# Side-chain swaps in a minibinder for archaeal adenosylmethionine decarboxylase

The target is an archaeal adenosylmethionine decarboxylase: MKSMRPMSSASDGKGLIPRGFHVHLDCVGYMPPATDDHSWILELMREAVRNSHAREVHAHVVPFDGSVSPPGFAAVVLIDESHVTAHCYSDRGLLAIDAFTCGMTEPEAIIDHLLQSITKEIPTLQVVNRNRTARFLHDNGIESP

The starting minibinder is: GAFEDLRELANEFKNPALRDLFRSLIDASEEAYENGAFRSEEDLEFFLESLRELMIDFRDFFPAQ

This is the structural model for those sequences.
Amino acid sequence: MKSMRPMSSASDGKGLIPRGFHVHLDCVGYMPPATDDHSWILELMREAVRNSHAREVHAHVVPFDGSVSPPGFAAVVLIDESHVTAHCYSDRGLLAIDAFTCGMTEPEAIIDHLLQSITKEIPTLQVVNRNRTARFLHDNGIESP
Amino acid sequence: GAFEDLRELANEFKNPALRDLFRSLIDASEEAYENGAFRSEEDLEFFLESLRELMIDFRDFFPAQ
């Protein structure tokens, strides 16, 4: 039938191809285990990246004391495929974590490791929303409807 | 160019902690680029666009009071 299997339409530059995937978790029940929880969260994010195929480029976290933003923190680990982030409103028990990768690393590999590490120390944490989004799609991809 | 455009966006943050965060991230990204951290210009383009989107998301998530 076919003597040589052509690559899919995506391989010749046509069709819909996501350039990356974004996994985002909304969590409730976050309880800071210490006043420097922002540094601890950043280190867990860095550990999750080290346990994946992604390579860390940089890591940074900023705490908020409530004067301009609600009390909490914003944390980012830049990876060679994009980033891993955490957003927290500590006084409301809200934690949002996400991983965006555009290469060979699956974002779930990072996110699931990170979530497991956090829930080990914060057993009250509960995921209330989980989304996976294809990002940076090429072309319209309407070849077959 | 692209890194200076991102720095201009970071300078629009009224929250100084977020402004410092993104200046640090942009500086580290440019250093990584200069050191060959990105596999292709296409990968760099996606990385920079994702960083721009992250800056917009953080600005919206942590508005100034």

All structures and outcomes here are computed, so each verdict is a prediction rather than a measurement.

## The loop before helix 3

The first variant carries F38Y, in the loop between the binder's helices 2 and 3, and gives a predicted loss. F38 only grazes the target's D80, and the tyrosine makes no lasting contact with the target. So marginal a contact does little to explain the result. The starting design remains the parent sequence, the best so far and the basis for the next swap.

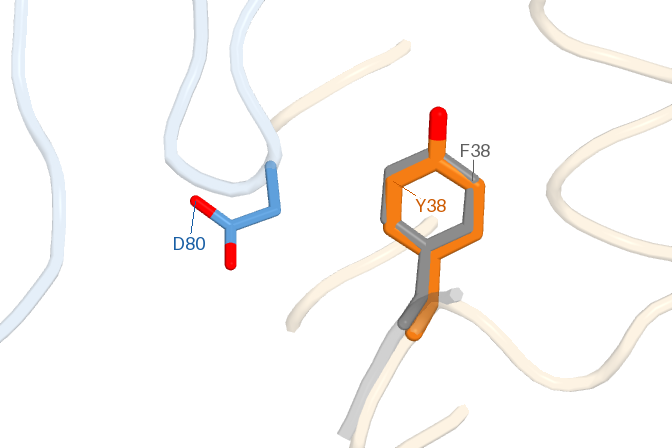
F38Y beside the target's D80, with the old side chain in gray, the new one in orange and the target in blue. Only one of the repeated predictions is pictured each time, with dashes for its possible hydrogen bonds; only those that persist from model to model count as bonds in the text.

## Helix 3 and the residues facing it

E49L, on the binder's helix 3, is computed to be favorable. Glutamate and leucine both lie against the target's F136, but leucine offers the ring a hydrocarbon surface with no carboxylate to keep hydrated, which probably suits it better. Elsewhere, binder E42 picks up target P145, and binder F58 loses target T85. L49 enters the parent sequence.

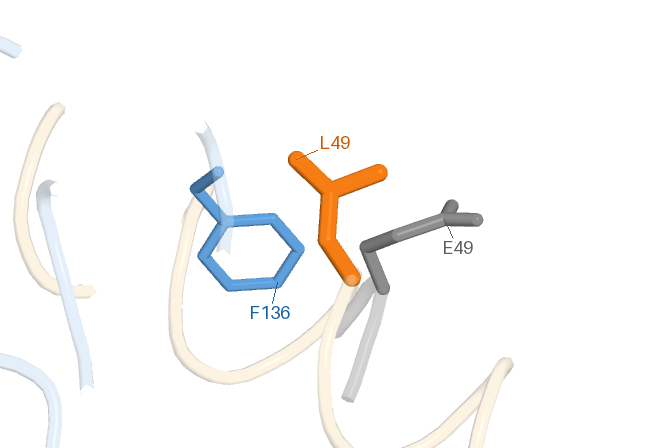
E49L next to the target's F136.

The next variant combines A17N on helix 2 with D43R and L54S on helix 3, and predicted binding is stronger. N17 rests on the target's V62 and F64, just as alanine did. Binder position 43 changes partners as its charge reverses: aspartate paired with target R19, whereas arginine forms salt bridges with target D80 and E81.

At binder position 54, leucine covered the target's V76, H83 and T85. The smaller serine keeps only H83, but adds a hydrogen bond to it. Both new polar pairings make chemical sense, though no single swap can take the credit. All three are carried forward.

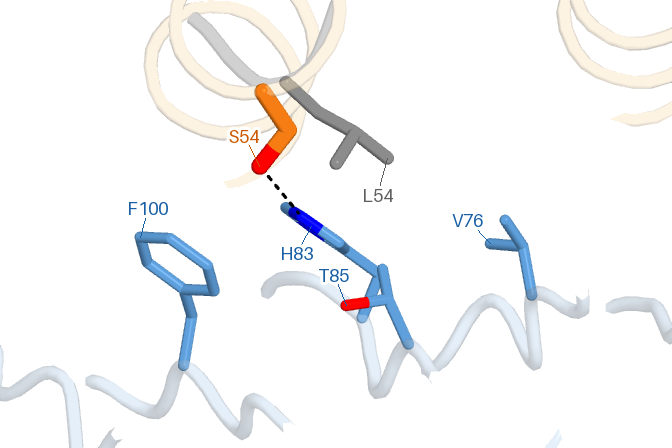
L54S with the target's V76, H83, T85 and F100.

F47M, also on helix 3, brings a large predicted loss. F47 lies against the target's L78, E81 and S82, and its backbone hydrogen-bonds to that of E81. Methionine preserves all of this except the contact with L78. The likely reading is that the broad, rigid ring spans from the target's loop to this strand leucine in a way a flexible chain does not. The parent sequence keeps F47.

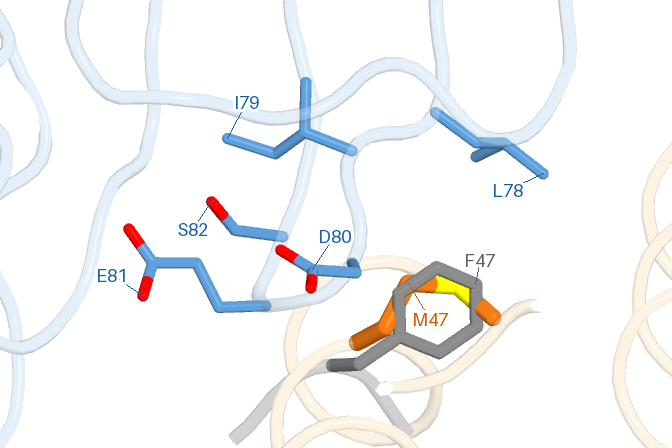
F47M along the target's L78, I79, D80, E81 and S82.

Predicted binding is also much weaker when F47M is joined by its neighbor F46D and by S24M on helix 2. Binder F46 is surrounded by the target's R19, G20, S82, T101, C102 and L137, while aspartate manages only a salt bridge to R19 and contact with C102. M47 again misses target L78, and M24 settles against target H60, which serine hardly reached. Losing two adjacent rings is a plausible cause, but this variant cannot apportion the damage. None of its swaps is kept.

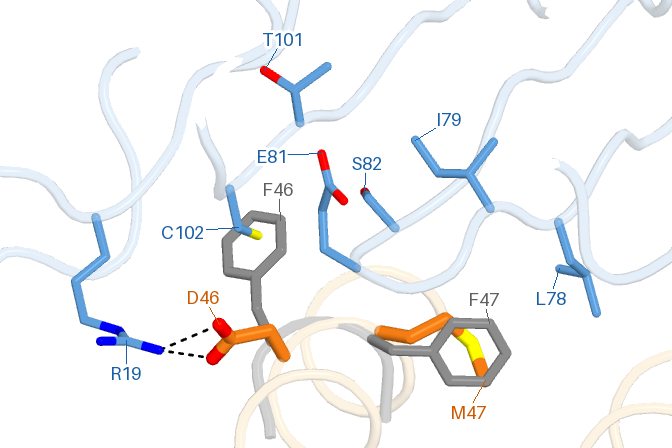
F46D and F47M among target residues including R19, L78, E81, S82 and C102.

Back at binder position 49, L49M yields a predicted gain. In the current parent sequence the leucine leans on the target's L137, whereas methionine contacts both R19 and F136. Its longer, unbranched chain may fit more easily between the arginine and the aromatic ring. Together with E49L, this suggests a preference for a nonpolar side chain with some reach. M49 is carried forward.

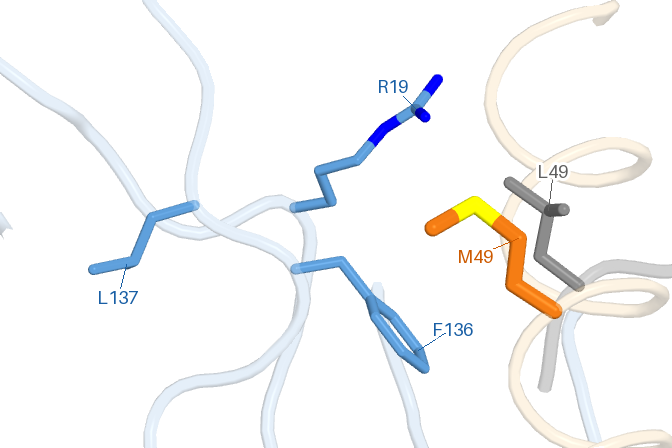
L49M with the target's R19, F136 and L137.

On its own, F46D is computed to be strongly unfavorable. The phenylalanine now nestles among the target's R19, G20, S82, F100, T101, C102 and F136. With aspartate, the binder cannot be placed reliably, so there are no new contacts to read. Presumably a short, charged side chain leaves this pocket underfilled and is costly to desolvate, a price that even the R19 salt bridge seen earlier may not repay. F46 stays.

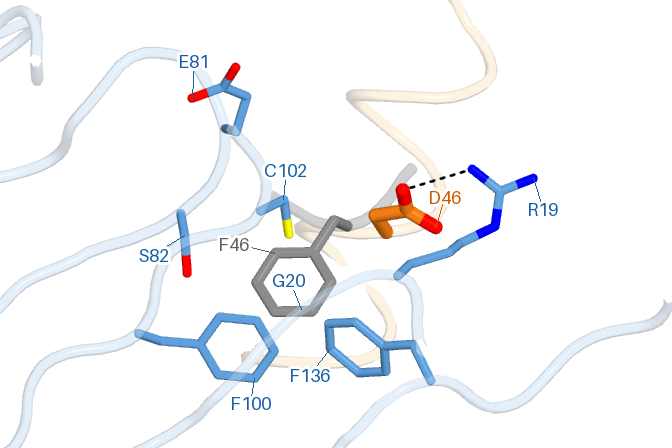
F46D amid target residues including R19, S82, F100, C102 and F136.

## The face of the target's sheet

Further along helix 3, F58Y makes predicted binding much weaker. F58 lies across the target's A74, V76, T85 and H87. Tyrosine hydrogen-bonds to T85 and H87 but gives up the nonpolar contacts with A74 and V76. Nearby, binder F61 loses both its contact with target H87 and its backbone hydrogen bond to target Y89. Accommodating the hydroxyl seems to disturb packing that is worth more than the new hydrogen bonds, and the swap is dropped.

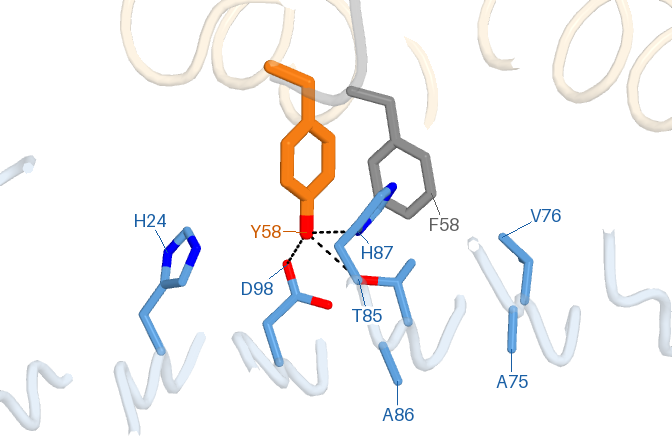
F58Y with target residues including V76, T85, H87 and D98.

A large predicted loss follows L21H on helix 2. Leucine sits on the target's H60 and V62; histidine keeps V62 but leaves H60 for A74, A75 and V76. The whole binder shifts. Although its S50 gains a hydrogen bond to target H83, its F47 loses the backbone hydrogen bond to target E81 and its M49 comes off target F136. The polar ring apparently cannot take leucine's place without unsettling distant contacts, so L21 is retained.

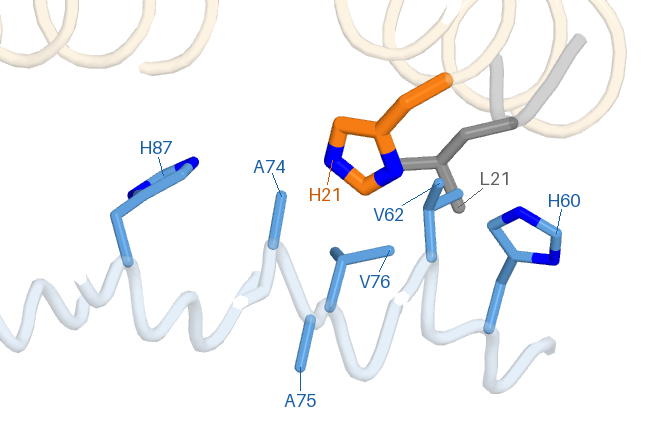
L21H with the target's H60, V62, A74, A75, V76 and H87.

## The binder's loops and helix 2

F38Y, now made in the updated parent sequence, is computed to be highly unfavorable. This time both rings rest against the target's D80. However, binder R39 loses its salt bridge to D80, binder N15 its hydrogen bond to target S69, and binder F46 its contact with target S82. The hydroxyl appears unwelcome in both backgrounds, though the residue's own contacts do not show why. F38 remains.

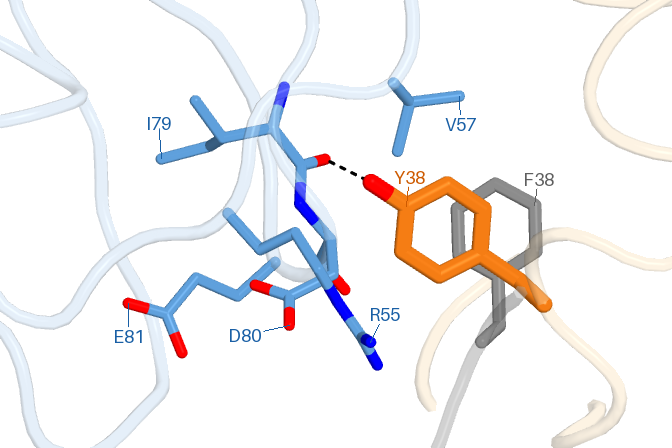
F38Y near the target's R55, V57, I79, D80 and E81.

Near the binder's C terminus, A64L produces a large predicted loss. Alanine and leucine alike only brush the target's V68. The differences lie far away, where binder E45 loses its salt bridge to target R19, binder R43 no longer packs against target E81, and binder F46 trades target F136 for L137. The local contacts leave this result unexplained, and the swap is discarded.

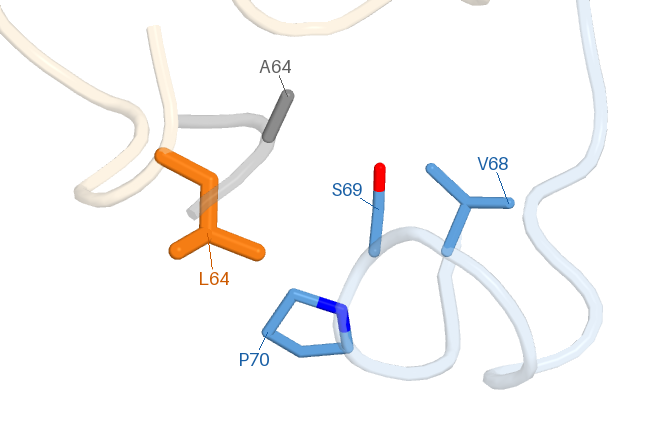
A64L beside the target's V68, S69 and P70.

With L21N on helix 2, predicted binding is far weaker. Where leucine rested on the target's H60 and V62, asparagine gives no trustworthy arrangement of the complex. Two polar replacements of different shapes have now fared badly, which suggests that this patch of sheet calls for a hydrophobic partner. The parent sequence is unchanged.

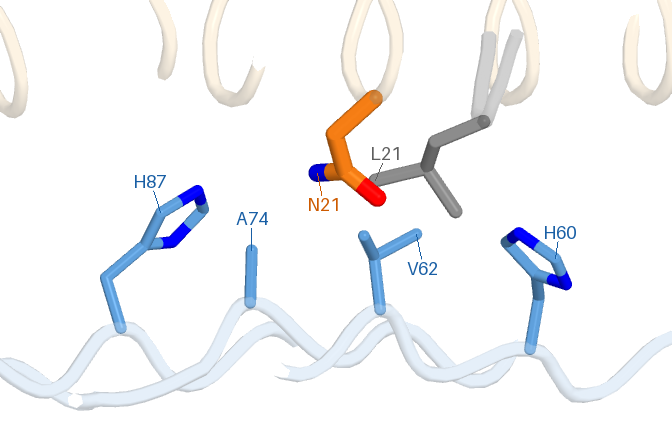
L21N with the target's H60, V62, A74 and H87.

A variant combining E31R and A32I on helix 2 with F38Y in the following loop is computed to be very unfavorable. Beforehand, E31 has no persistent target contact, A32 just reaches target V57, and F38 lies on target D80. Afterward, the binder's position is too uncertain to interpret. F38Y alone already causes a large predicted loss, so we learn little about the other two swaps. All three are left behind.

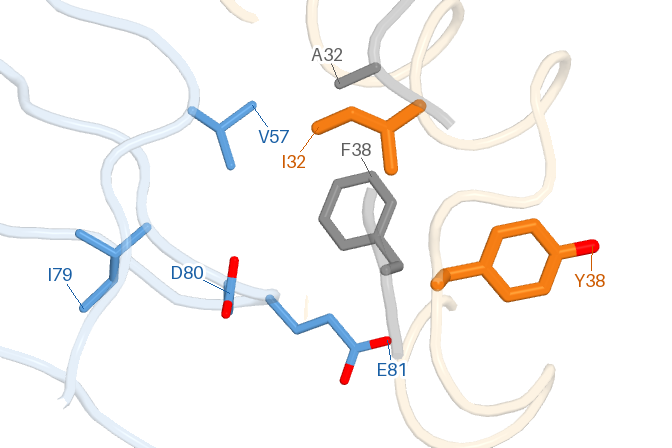
F38Y and A32I near the target's V57, I79, D80 and E81.

## The two ends of helix 3

F62A, in the loop just past helix 3, leads to a large predicted loss. The phenylalanine sits among the target's F64, A74, H87 and Y89, a largely aromatic patch well suited to another ring. Alanine retains only a glancing contact with Y89, and binder F61 loses its backbone hydrogen bond to that residue. The ring probably both covers the patch and steadies the adjacent backbone. F62 is kept.

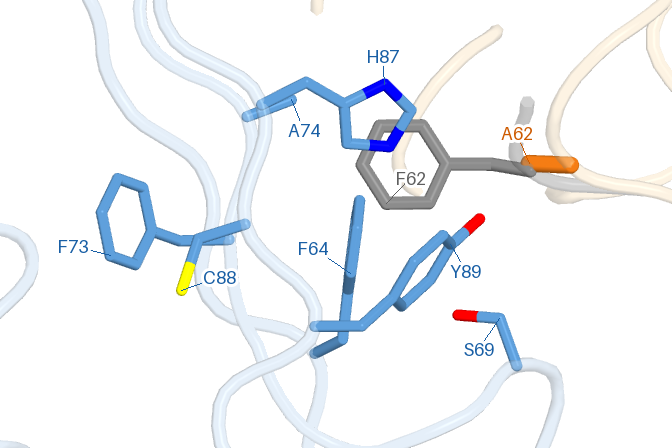
F62A among target residues including F64, A74, H87 and Y89.

Toward the other end of the helix, E45P leaves predicted binding much weaker. Glutamate forms a salt bridge with the target's R19, while proline finds no stable partner. Proline also lacks the amide hydrogen used in helical hydrogen bonding, and a distorted helix could explain why binder R43 and F46 lose packing against target E81 and G20, respectively. The effects of charge and backbone cannot be separated here, and E45 stays.

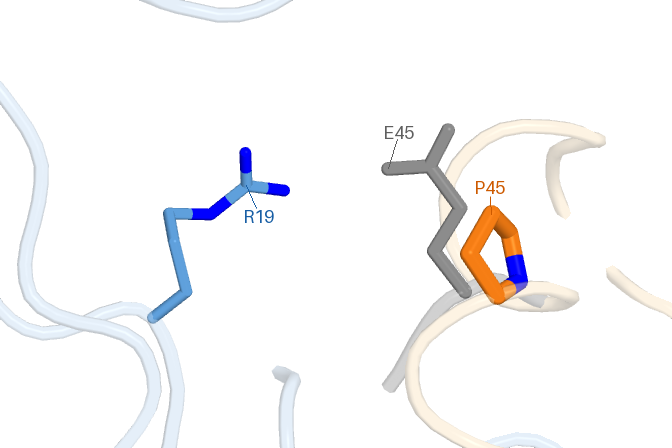
E45P beside the target's R19.

## Helices 2 and 3 over the sheet

S24M and S29A on helix 2, together with L51I on helix 3, give a large predicted loss. M24 reaches the target's H60, where serine only skimmed H58. Binder position 29 remains at the fringe of target L78, and I51 packs against target H83, which leucine touched only lightly. Meanwhile, binder F38 and R43 lose packing against target D80 and E81, and binder E45 loses its salt bridge to target R19. Closer contact over the sheet may come at the expense of these outer pairings, but no one swap can be blamed. The variant is set aside.

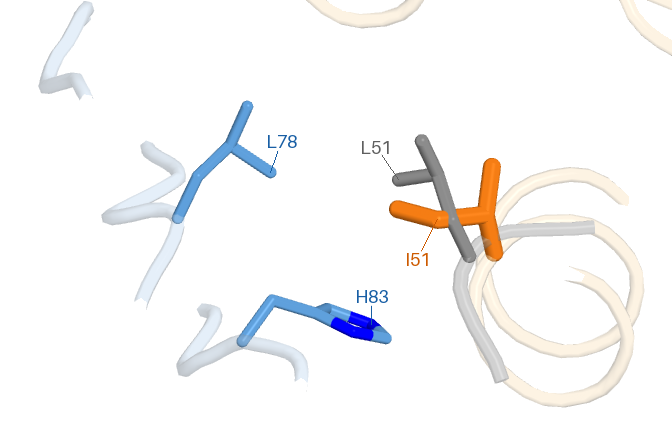
L51I with the target's L78 and H83.

## The interface as a whole

The best design carries A17N, D43R, E49M (by way of leucine) and L54S, and its predicted binding is much stronger than that of the start, with a confidently modelled interface.

Its sequence is: GAFEDLRELANEFKNPNLRDLFRSLIDASEEAYENGAFRSEERLEFFLMSLRESMIDFRDFFPAQ

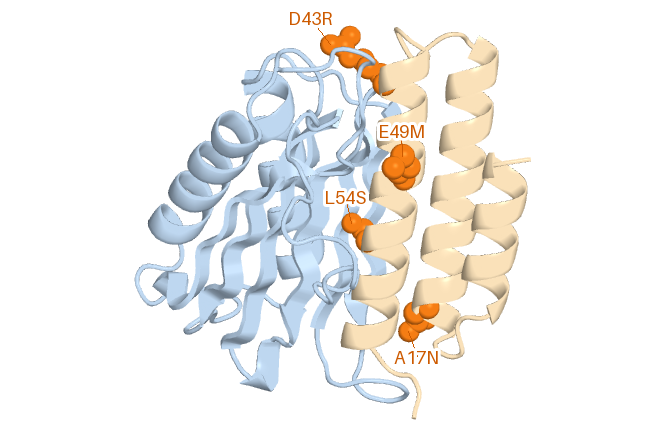
The whole final complex, with the target in pale blue, the binder in pale orange and side chains that differ from the start as orange spheres.

The predictions favor a binder that anchors itself with phenylalanines: F46 in the pocket by target F100, C102 and F136, F47 reaching target L78, F58 over target A74 and V76, and F62 against target F64, H87 and Y89. They also favor leucine at binder position 21, over target H60 and V62, and a nonpolar residue at 49, with methionine the best of those tried.

Around these anchors, the favored design matches charges, pairing binder R43 with target E81 and binder E45 with target R19, while binder S54 hydrogen-bonds to target H83. R43 and S54, however, are supported only as a group with N17.

The predictions argue against shrinking the aromatic anchors, placing polar residues at binder positions 21 or 46, adding a hydroxyl to binder F38 or F58, and putting proline at position 45 in helix 3. On this target, a new hydrogen bond or closer local contact can still accompany a predicted loss, so each is best weighed against what the rest of the interface gives up.